# Side-chain replacements in a minibinder for alkyl hydroperoxide reductase E

The target is alkyl hydroperoxide reductase E.

Target sequence: MAIEVGTKAPEFELKDNHGRTVRLSDFRGEKNVVLLFYPFAFTGVCTGELRELRDNLPVFVNDDTQLLAVSNDSIHTLRVFGDQEDLEFPLLSDFWPHGEASRAYGVFDEDKGCAVRGTFVIDKDGIVRWTVVNALSDARDLGDYVKALEAL

Starting binder sequence: DNPRILEEYIETFQYQKRIIEKIKHPKADKLLKEFTDLLNKIIDFYDNGVEVEGNDEFSRIFYRLDLIFLKANQLMIEQ

The predicted pose of the binder on its target:
């Protein structure tokens, strides 16, 4: 069950597609975080969603906001995916400890061993202000992310 | 360190293998065989003390294991 609005966002410490360590607390007091979980690199719905974010990057990556995407793929896979799709925001690996971040956010599917499509908008105090969880076949509307950020 | 990191990765791959084993699909046996063969190569790296940081062969095997797990997940959706 996904964590609810008003919850303190669980801390994580994950490697990105370039081998850099990214912590949620890195952004505390500095930036809102759009944290997007997805099942797998390279798949149609996931790729389409990430391309749309890429094509509207200044909305999601600026002085006040950072976009982070998380899957259970390894950093080896995410490096290929990020390069192939020209993704300029961090792709975080939740491979080890396997699914720890996605489980803490309540968006890990134990039967499939991967994250579901959960997005969390987290304010500068580290509080979840908006959430959505969609079925694997069901892309989310970028406009809803924009509305959530504007409401902060 | 290298040996502990490999132990942790092997544990994760074994978890993923168990998920693949449960799939009821005609194509799952081939994926399981491919996954198992590659996992055995990772275990061989562990047994022989092979350094994995900066190791292109390890990275390619890891990548292939990720792709097989993705394909296995796609078979589950077809179920």
């Amino acid at each position: 069950m996904a964590i609810e609005v008003g919850t303190k966002a669980p801390e994580f410490e994950l490697k990105d597609n370039h081998g850099r360590t990214v912590r949620l607390s890195d952004f505390r007091g500095e930036k809102n975080v759009v944290l997007l979980f997805y099942p797998f690199a390279f798949t149609g719905v996931c790729t389409g969603e990430l391309r749309e974010l890429r094509d509207n990057l200044p909305v999601f990556v600026n002085d006040d906001t950072q976009l982070l995407a998380v899957s259970n793929d390894s950093i080896h896979t995410l490096r290929v995916f990020g390069d192939q799709e020209d993704l300029e925001f961090p792709l975080l690996s939740d491979f080890w400890p396997h699914g720890e971040a996605s489980r803490a956010y309540g968006v890990f599917d134990e039967d499939k061993g991967c994250a579901v499509r959960g997005t969390f908008v987290i304010d500068k105090d580290g509080i979840v202000r908006w959430t959505v969880v969609n079925a694997l076949s069901d892309a989310r509307d970028l406009g809803d992310y924009v509305k959530a950020l504007e409401a902060l | 360190d290298n040996p502990r990191i490999l132990e942790e990765y092997i544990e994760t791959f074994q978890y993923q293998k168990r998920i693949i084993e449960k799939i009821k699909h005609p194509k799952a046996d081939k994926l399981l065989k491919e996954f198992t063969d590659l996992l055995n190569k990772i275990i061989d790296f562990y047994d022989n003390g092979v350094e994995v940081e900066g190791n292109d062969e390890f990275s390619r095997i890891f990548y292939r294991l990720d792709l097989i797990f993705l394909k296995a997940n796609q078979l589950m959706i077809e179920q």

Every structure and outcome here comes from computation, and none from an assay.

## Step 1: E8W and D66M

For the binder carrying E8W and D66M, predicted binding strength shrinks sharply. In the starting design, E8 on helix 1 hydrogen-bonds to target W96, while D66 on helix 3 hydrogen-bonds to target S74 and T77. The variant cannot be placed reliably on the target, so its contacts are unknown. Methionine cannot reproduce the aspartate's hydrogen bonds, a plausible cause, but the bulky tryptophan may also contribute. The starting design remains the best design so far.

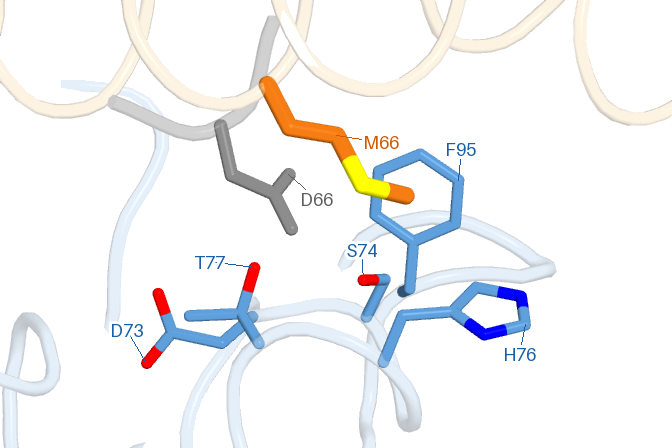
D66M near target D73, S74 and T77, with the old side chain gray, the new one orange and target residues blue. Throughout, dashed lines are the polar contacts of just the one model drawn; some don't hold up in repeat predictions, and the text doesn't count them.

## Step 2: E8Y and E11L

Under E8Y and E11L, the modelled interface becomes neither stronger nor weaker. Binder Y8 still rests against target W96 but lacks the glutamate's hydrogen bond. L11 reaches the same ring, where E11 has no steady contact. Added nonpolar contact may offset the lost bond, although contacts elsewhere shift too. Neither replacement is kept.

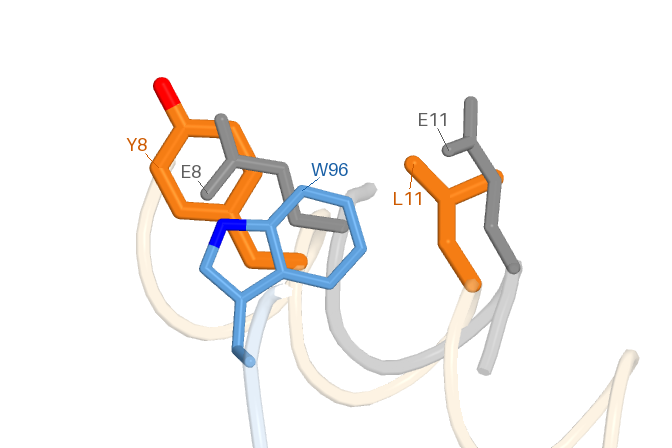
E8Y and E11L beside target W96.

## Step 3: I77D

The prediction is that I77D boosts binding. Binder I77, near the end of helix 3, has no lasting contact with the target, whereas D77 forms a salt bridge with target K112. Pairing opposite charges at a previously unused position probably explains the gain. Helix 1 also adjusts: binder Y9 and E11 gain hydrogen bonds to target H76 and W96, respectively, while binder E8 and Y15 each lose one. I77D is carried forward.

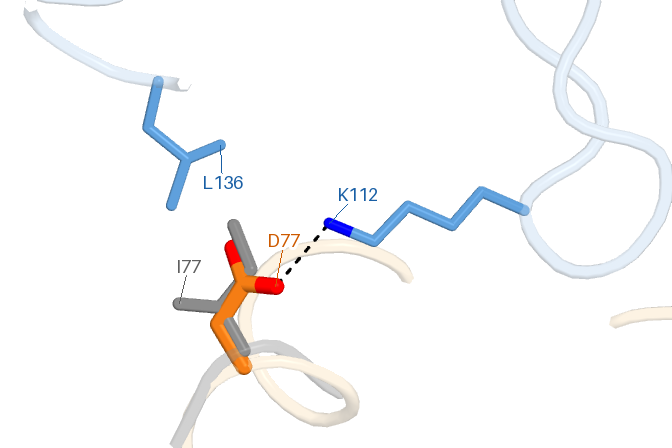
I77D with target K112 and L136.

## Step 4: Y63L

With Y63L included, the binder is expected to track the best design so far closely. The tyrosine on helix 3 lies against target F42, T77 and V80, and the smaller leucine reaches only T77. The ring's wider coverage therefore seems to bring little net benefit. The replacement is set aside.

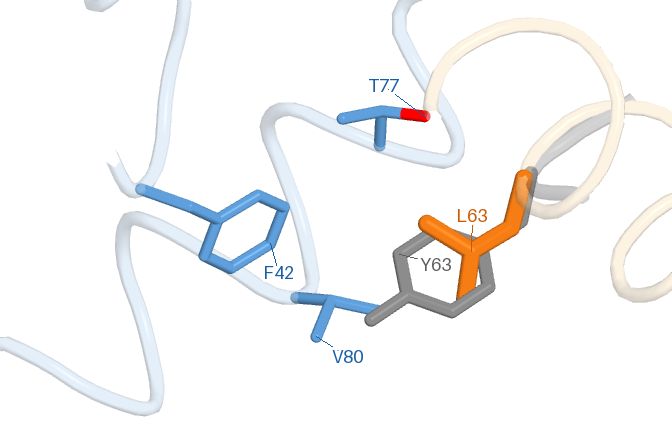
Y63L with target F42, T77 and V80.

## Step 5: T12Y and D66K

For the T12Y and D66K variant, computed binding strength falls steeply. Binder T12 hydrogen-bonds to the backbone of target F95 and touches target H98. Binder D66 bonds to target S74 and T77, but also sits near the negative charge of target D73.

Lysine might look like a remedy for that repulsion, yet its charged side chain cannot accept hydrogen bonds as aspartate does. No trustworthy bound arrangement emerges, as in step 1. The shared loss of D66 suggests that it matters, though neither step isolates it. Both replacements are dropped.

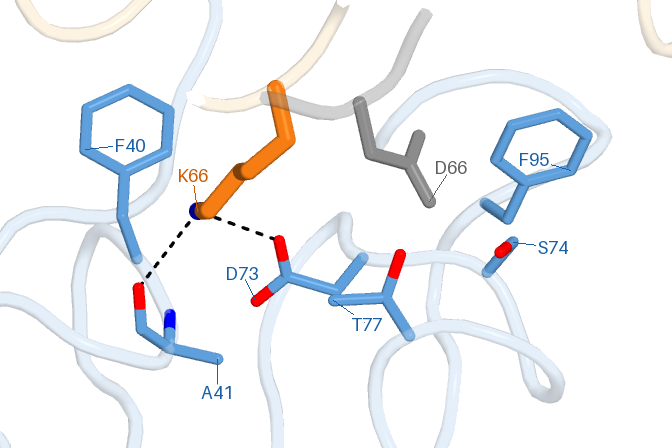
D66K among target D73, S74, T77 and F95.

## Step 6: Q74H and M76D

Under Q74H and M76D, the interface is predicted to weaken. Binder H74 settles against target T43, which the glutamine only grazes, and binder D76 trades methionine's packing on target K112 for a salt bridge. These contacts look favorable and do not explain the decline. Perhaps the lysine, already paired with binder D77, benefits more from a nonpolar neighbor along its carbon chain, but either replacement could be responsible. Neither is kept.

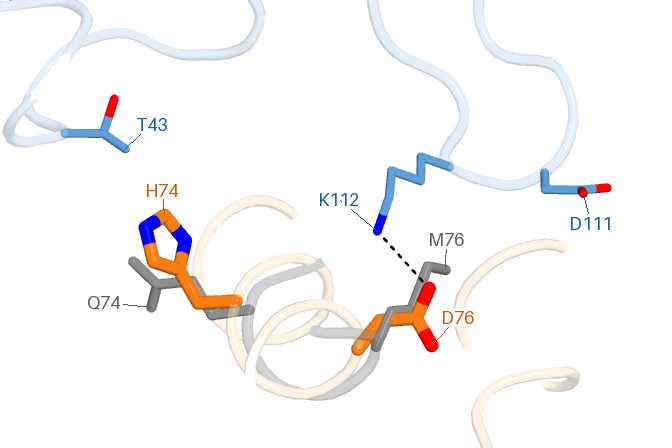
M76D and Q74H with target T43, D111 and K112.

## Step 7: L70I

The computed estimate is that L70I does not change binding. Binder L70, on helix 3, touches target F40 and T43. Isoleucine, which branches closer to the backbone, retains only the F40 contact, suggesting that the contact with T43 adds little. Leucine stays.

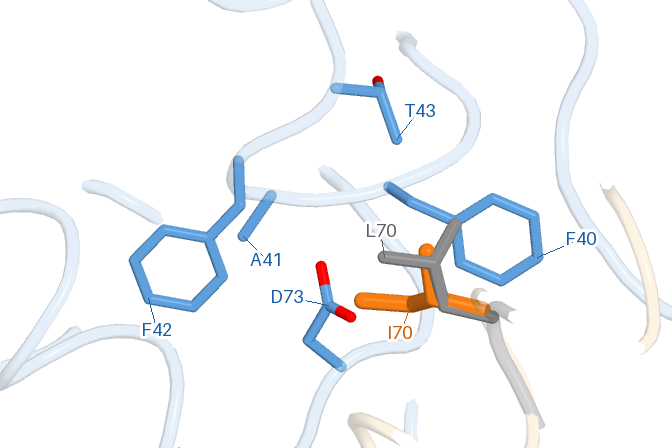
L70I near target F40, F42 and T43.

## Step 8: F62V and Y63I

With F62V and Y63I together, the binder is predicted to outbind the best design so far. V62 preserves the phenylalanine's contact with target H76. Position 63 leaves target F42, T77 and V80 to join it on that histidine, and binder F58 now reaches the histidine too.

Exchanging two aromatic rings for compact, branched side chains may let helix 3 fit more closely around target H76. Neither replacement is tested alone, so the credit belongs to the pair. Both are carried forward alongside I77D.

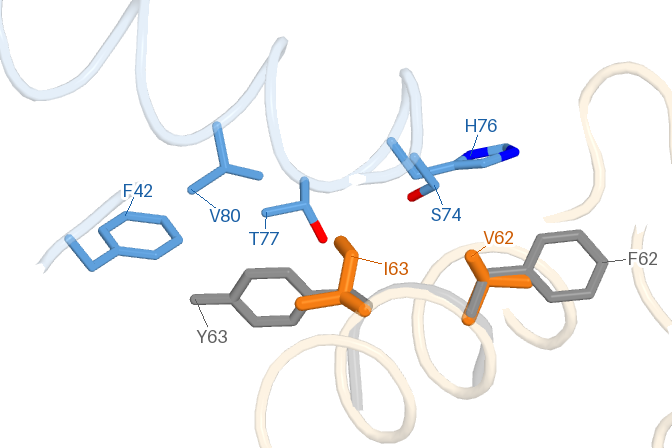
F62V and Y63I with target F42, H76, T77 and V80.

## Step 9: L70E

For the L70E variant, predicted binding strength persists. Glutamate touches target F40 and T43 just as leucine does. Its methylene groups may supply the packing while its charged tip remains exposed to water. Taken with step 7, this suggests a tolerant position. L70E is not adopted.

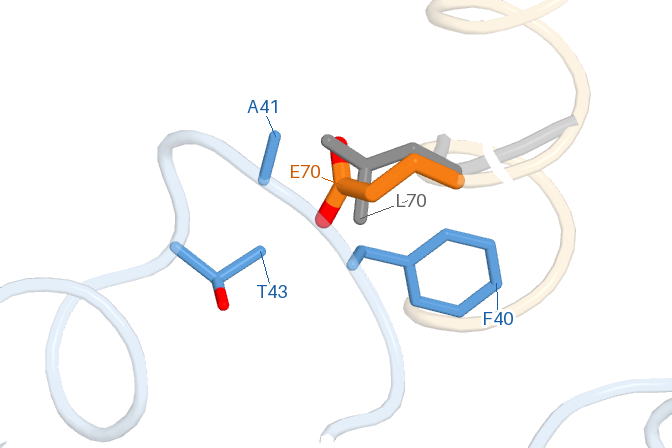
L70E beside target F40, A41 and T43.

## Step 10: I19L and S59V

Under I19L and S59V, the modelled interface is about as strong as before. On helix 1, I19 leans on target K112, whereas L19 only skims the target loop from E110 to G113. On helix 3, V59 stays against target H76 but lacks serine's hydrogen bond, and binder F58 loses its contact with that histidine. The contacts do not show why these losses cost so little. Neither replacement is retained.

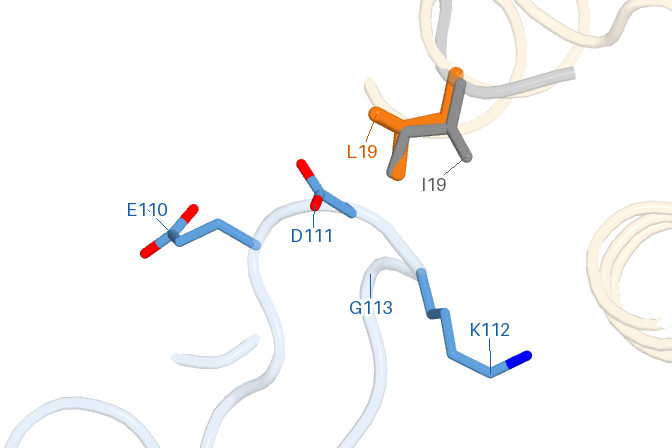
I19L beside target E110, D111, K112 and G113.

## Step 11: N73V

The calculation indicates that N73V leaves binding essentially unchanged. Binder N73, on helix 3, touches target F40 and hydrogen-bonds to the backbone of target K112. Valine gives up the bond but nestles against both residues, so nonpolar contact may compensate. Asparagine stays.

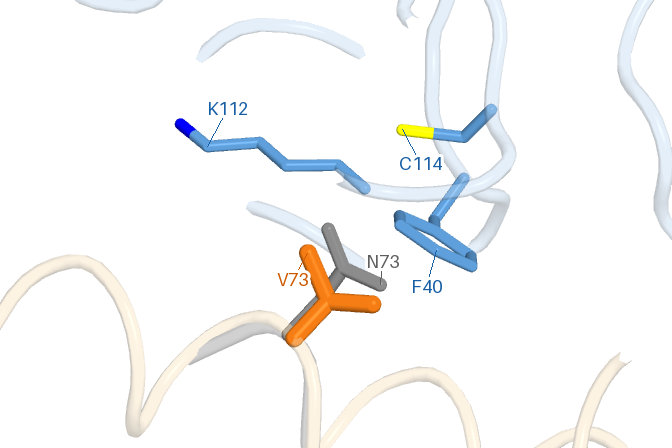
N73V with target F40, K112 and C114.

## Step 12: F69Y and Q74L

With F69Y and Q74L included, the binder is expected to roughly match the best design so far. Y69 keeps the ring contact with target F40 and exchanges packing on target G113 for hydrogen bonds to the target backbone at K112 and G113. L74 loses glutamine's faint contact with target T43. Meanwhile, binder Y15 gains contact with target G113 but parts from target R103 and F108, which may cancel any benefit. The pair is set aside.

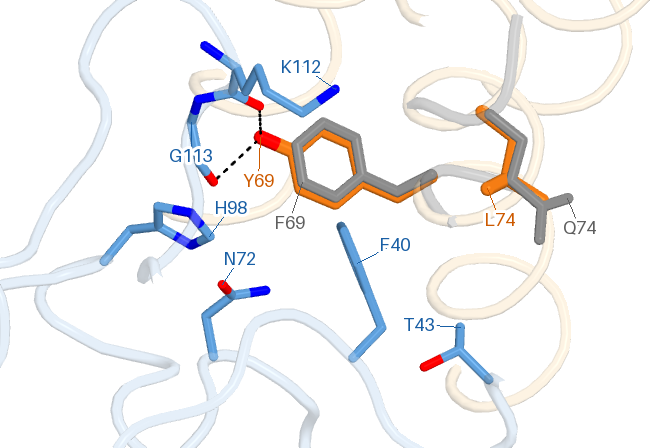
F69Y and Q74L with target F40, T43, K112 and G113.

## Step 13: Y9M and T12Y

For the Y9M and T12Y variant, computed binding strength shrinks. Binder M9 still touches target F95 but loses tyrosine's hydrogen bond and packing with target H76. Binder Y12 remains against target F95 and H98, while its hydrogen bond moves from the target backbone at F95 to N72. Nearby, binder Q16 loses contact with target H98.

The lost link to H76 or the extra bulk at position 12 could explain the decline. T12Y also appears in step 5, but is never tested alone. Both replacements are dropped.

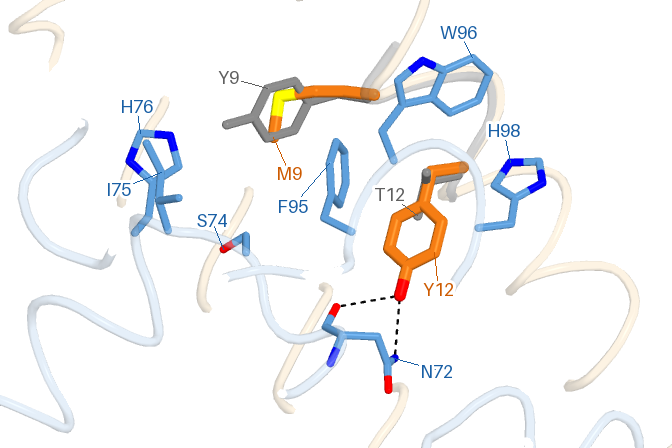
Y9M and T12Y among target N72, H76, F95 and H98.

## Step 14: R4K and F13R

Under R4K and F13R, both on helix 1, the predicted interface neither strengthens nor weakens. R4 has no steady partner on the target, and K4 merely brushes target W96. R13 lies against target F95 as the phenylalanine does, so arginine's long chain and flat end can apparently stand in for a ring here. Neither replacement is kept.

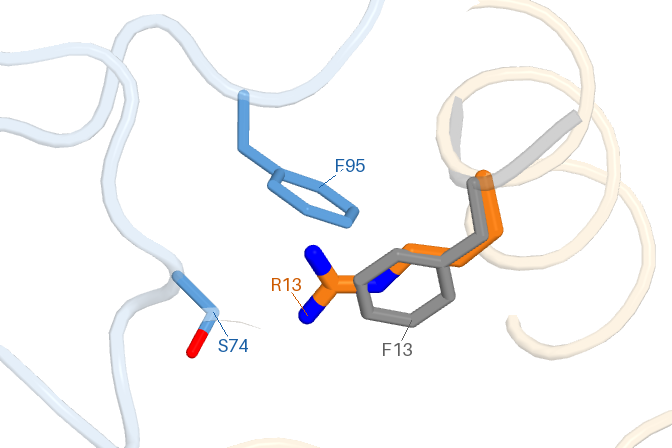
F13R with target S74 and F95.

## Step 15: V62T

The prediction is that V62T makes little difference to binding. Threonine has nearly the shape of valine, with a hydroxyl in place of one methyl, and both touch target H76. The shared shape seems sufficient despite the added polarity. Valine stays.

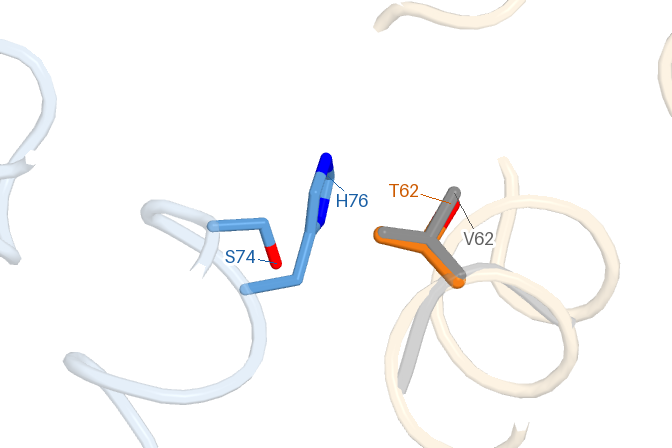
V62T beside target S74 and H76.

## Step 16: F58S and S59T

With F58S and S59T included, the binder is expected to underperform the best design so far. Binder S58 no longer reaches target H76, and T59 touches that histidine without serine's hydrogen bond. Step 10 loses the same two interactions at no clear cost, so they cannot be the whole explanation. Removing the phenylalanine ring might also disturb the binder's own packing, though the two replacements cannot be separated here. Both are dropped.

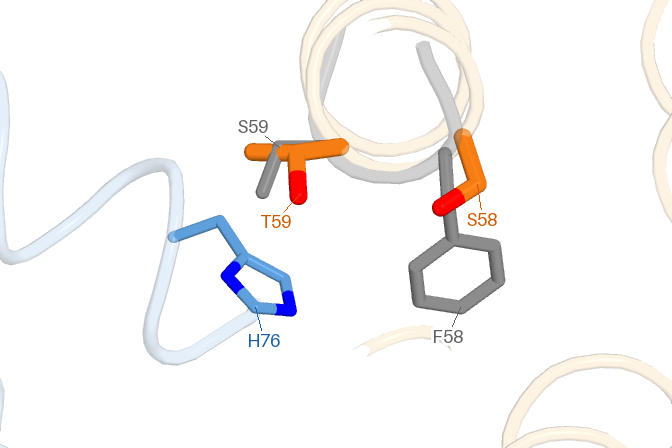
F58S and S59T around target H76.

## Step 17: I63Q and M76Y

For the I63Q and M76Y variant, modelled binding strength holds. Binder Q63 stays against target H76 and adds a hydrogen bond to its backbone. Binder Y76 preserves methionine's contact with target K112 and extends to target D111. However, binder L67 loses contact with target F42, possibly offsetting these additions. A new hydrogen bond can also gain little when it merely replaces one with water. The pair is not adopted.

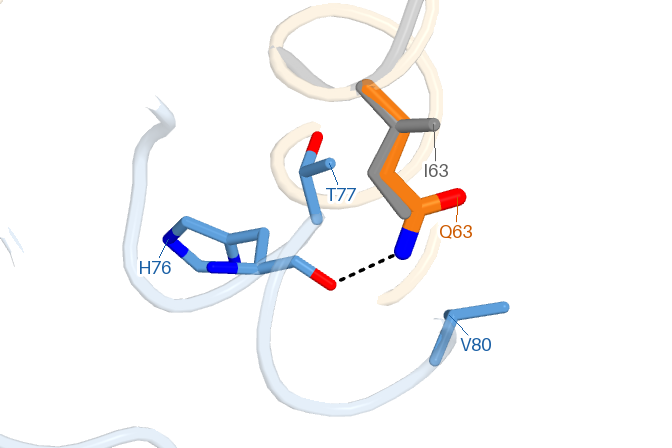
I63Q with target H76, T77 and V80.

## Step 18: E11F

Under E11F, the interface is predicted to be neither stronger nor weaker. Phenylalanine keeps the glutamate's packing against target W96 but loses its hydrogen bond. Binder E8 now bonds to that tryptophan, which may compensate, while binder Y15 loses contact with target F108. E11 stays.

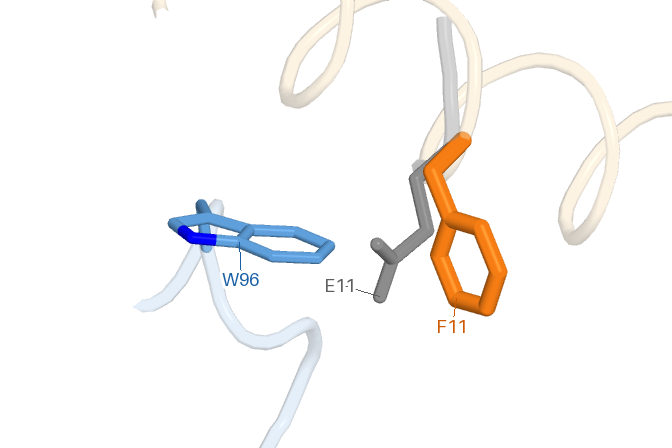
E11F beside target W96.

## The best design overall

The design from step 8, carrying F62V, Y63I and I77D, ranks highest in this series. Its predicted binding is far better than that of the start, and its interface is modelled with confidence.

Final binder sequence: DNPRILEEYIETFQYQKRIIEKIKHPKADKLLKEFTDLLNKIIDFYDNGVEVEGNDEFSRIVIRLDLIFLKANQLMDEQ

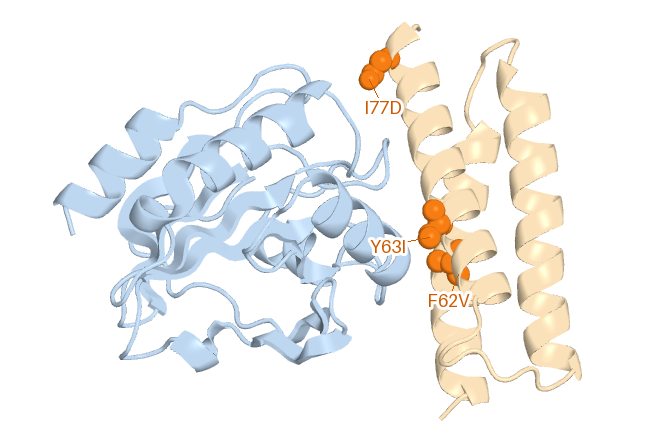
The whole final complex, with the target pale blue, the binder pale orange and the side chains from F62V, Y63I and I77D as orange spheres.

## What this target wants from a binder

On helix 3, the predictions favor an aspartate at binder position 77 to pair with target K112, the only gain traced to a single replacement. They also favor compact side chains at 62 and 63 together, joining binder F58 and S59 around target H76. These need not be strictly nonpolar, since variants with T62 or Q63 fare about as well. Binder D66 appears worth preserving for its hydrogen bonds to target S74 and T77, despite the like charge nearby.

On helix 1, the favored design uses Y9 to bridge target H76 and F95, and the small, polar T12 to bond to the target backbone at F95. Binder Y15 contacts target H98, R103 and F108, but is never replaced, so its importance is untested. Positions 8, 11 and 13, facing target W96 or F95, and positions 69, 70 and 73, facing target F40, tolerate the alternatives tried, all of which keep contact with those rings.

The predictions argue most strongly against the combinations that remove D66. They also disfavor Y9M with T12Y, F58S with S59T, and Q74H with M76D, although no single replacement can be blamed within a pair. Extra hydrogen bonds or salt bridges do not reliably improve predicted binding, so each should be weighed against the contacts it displaces.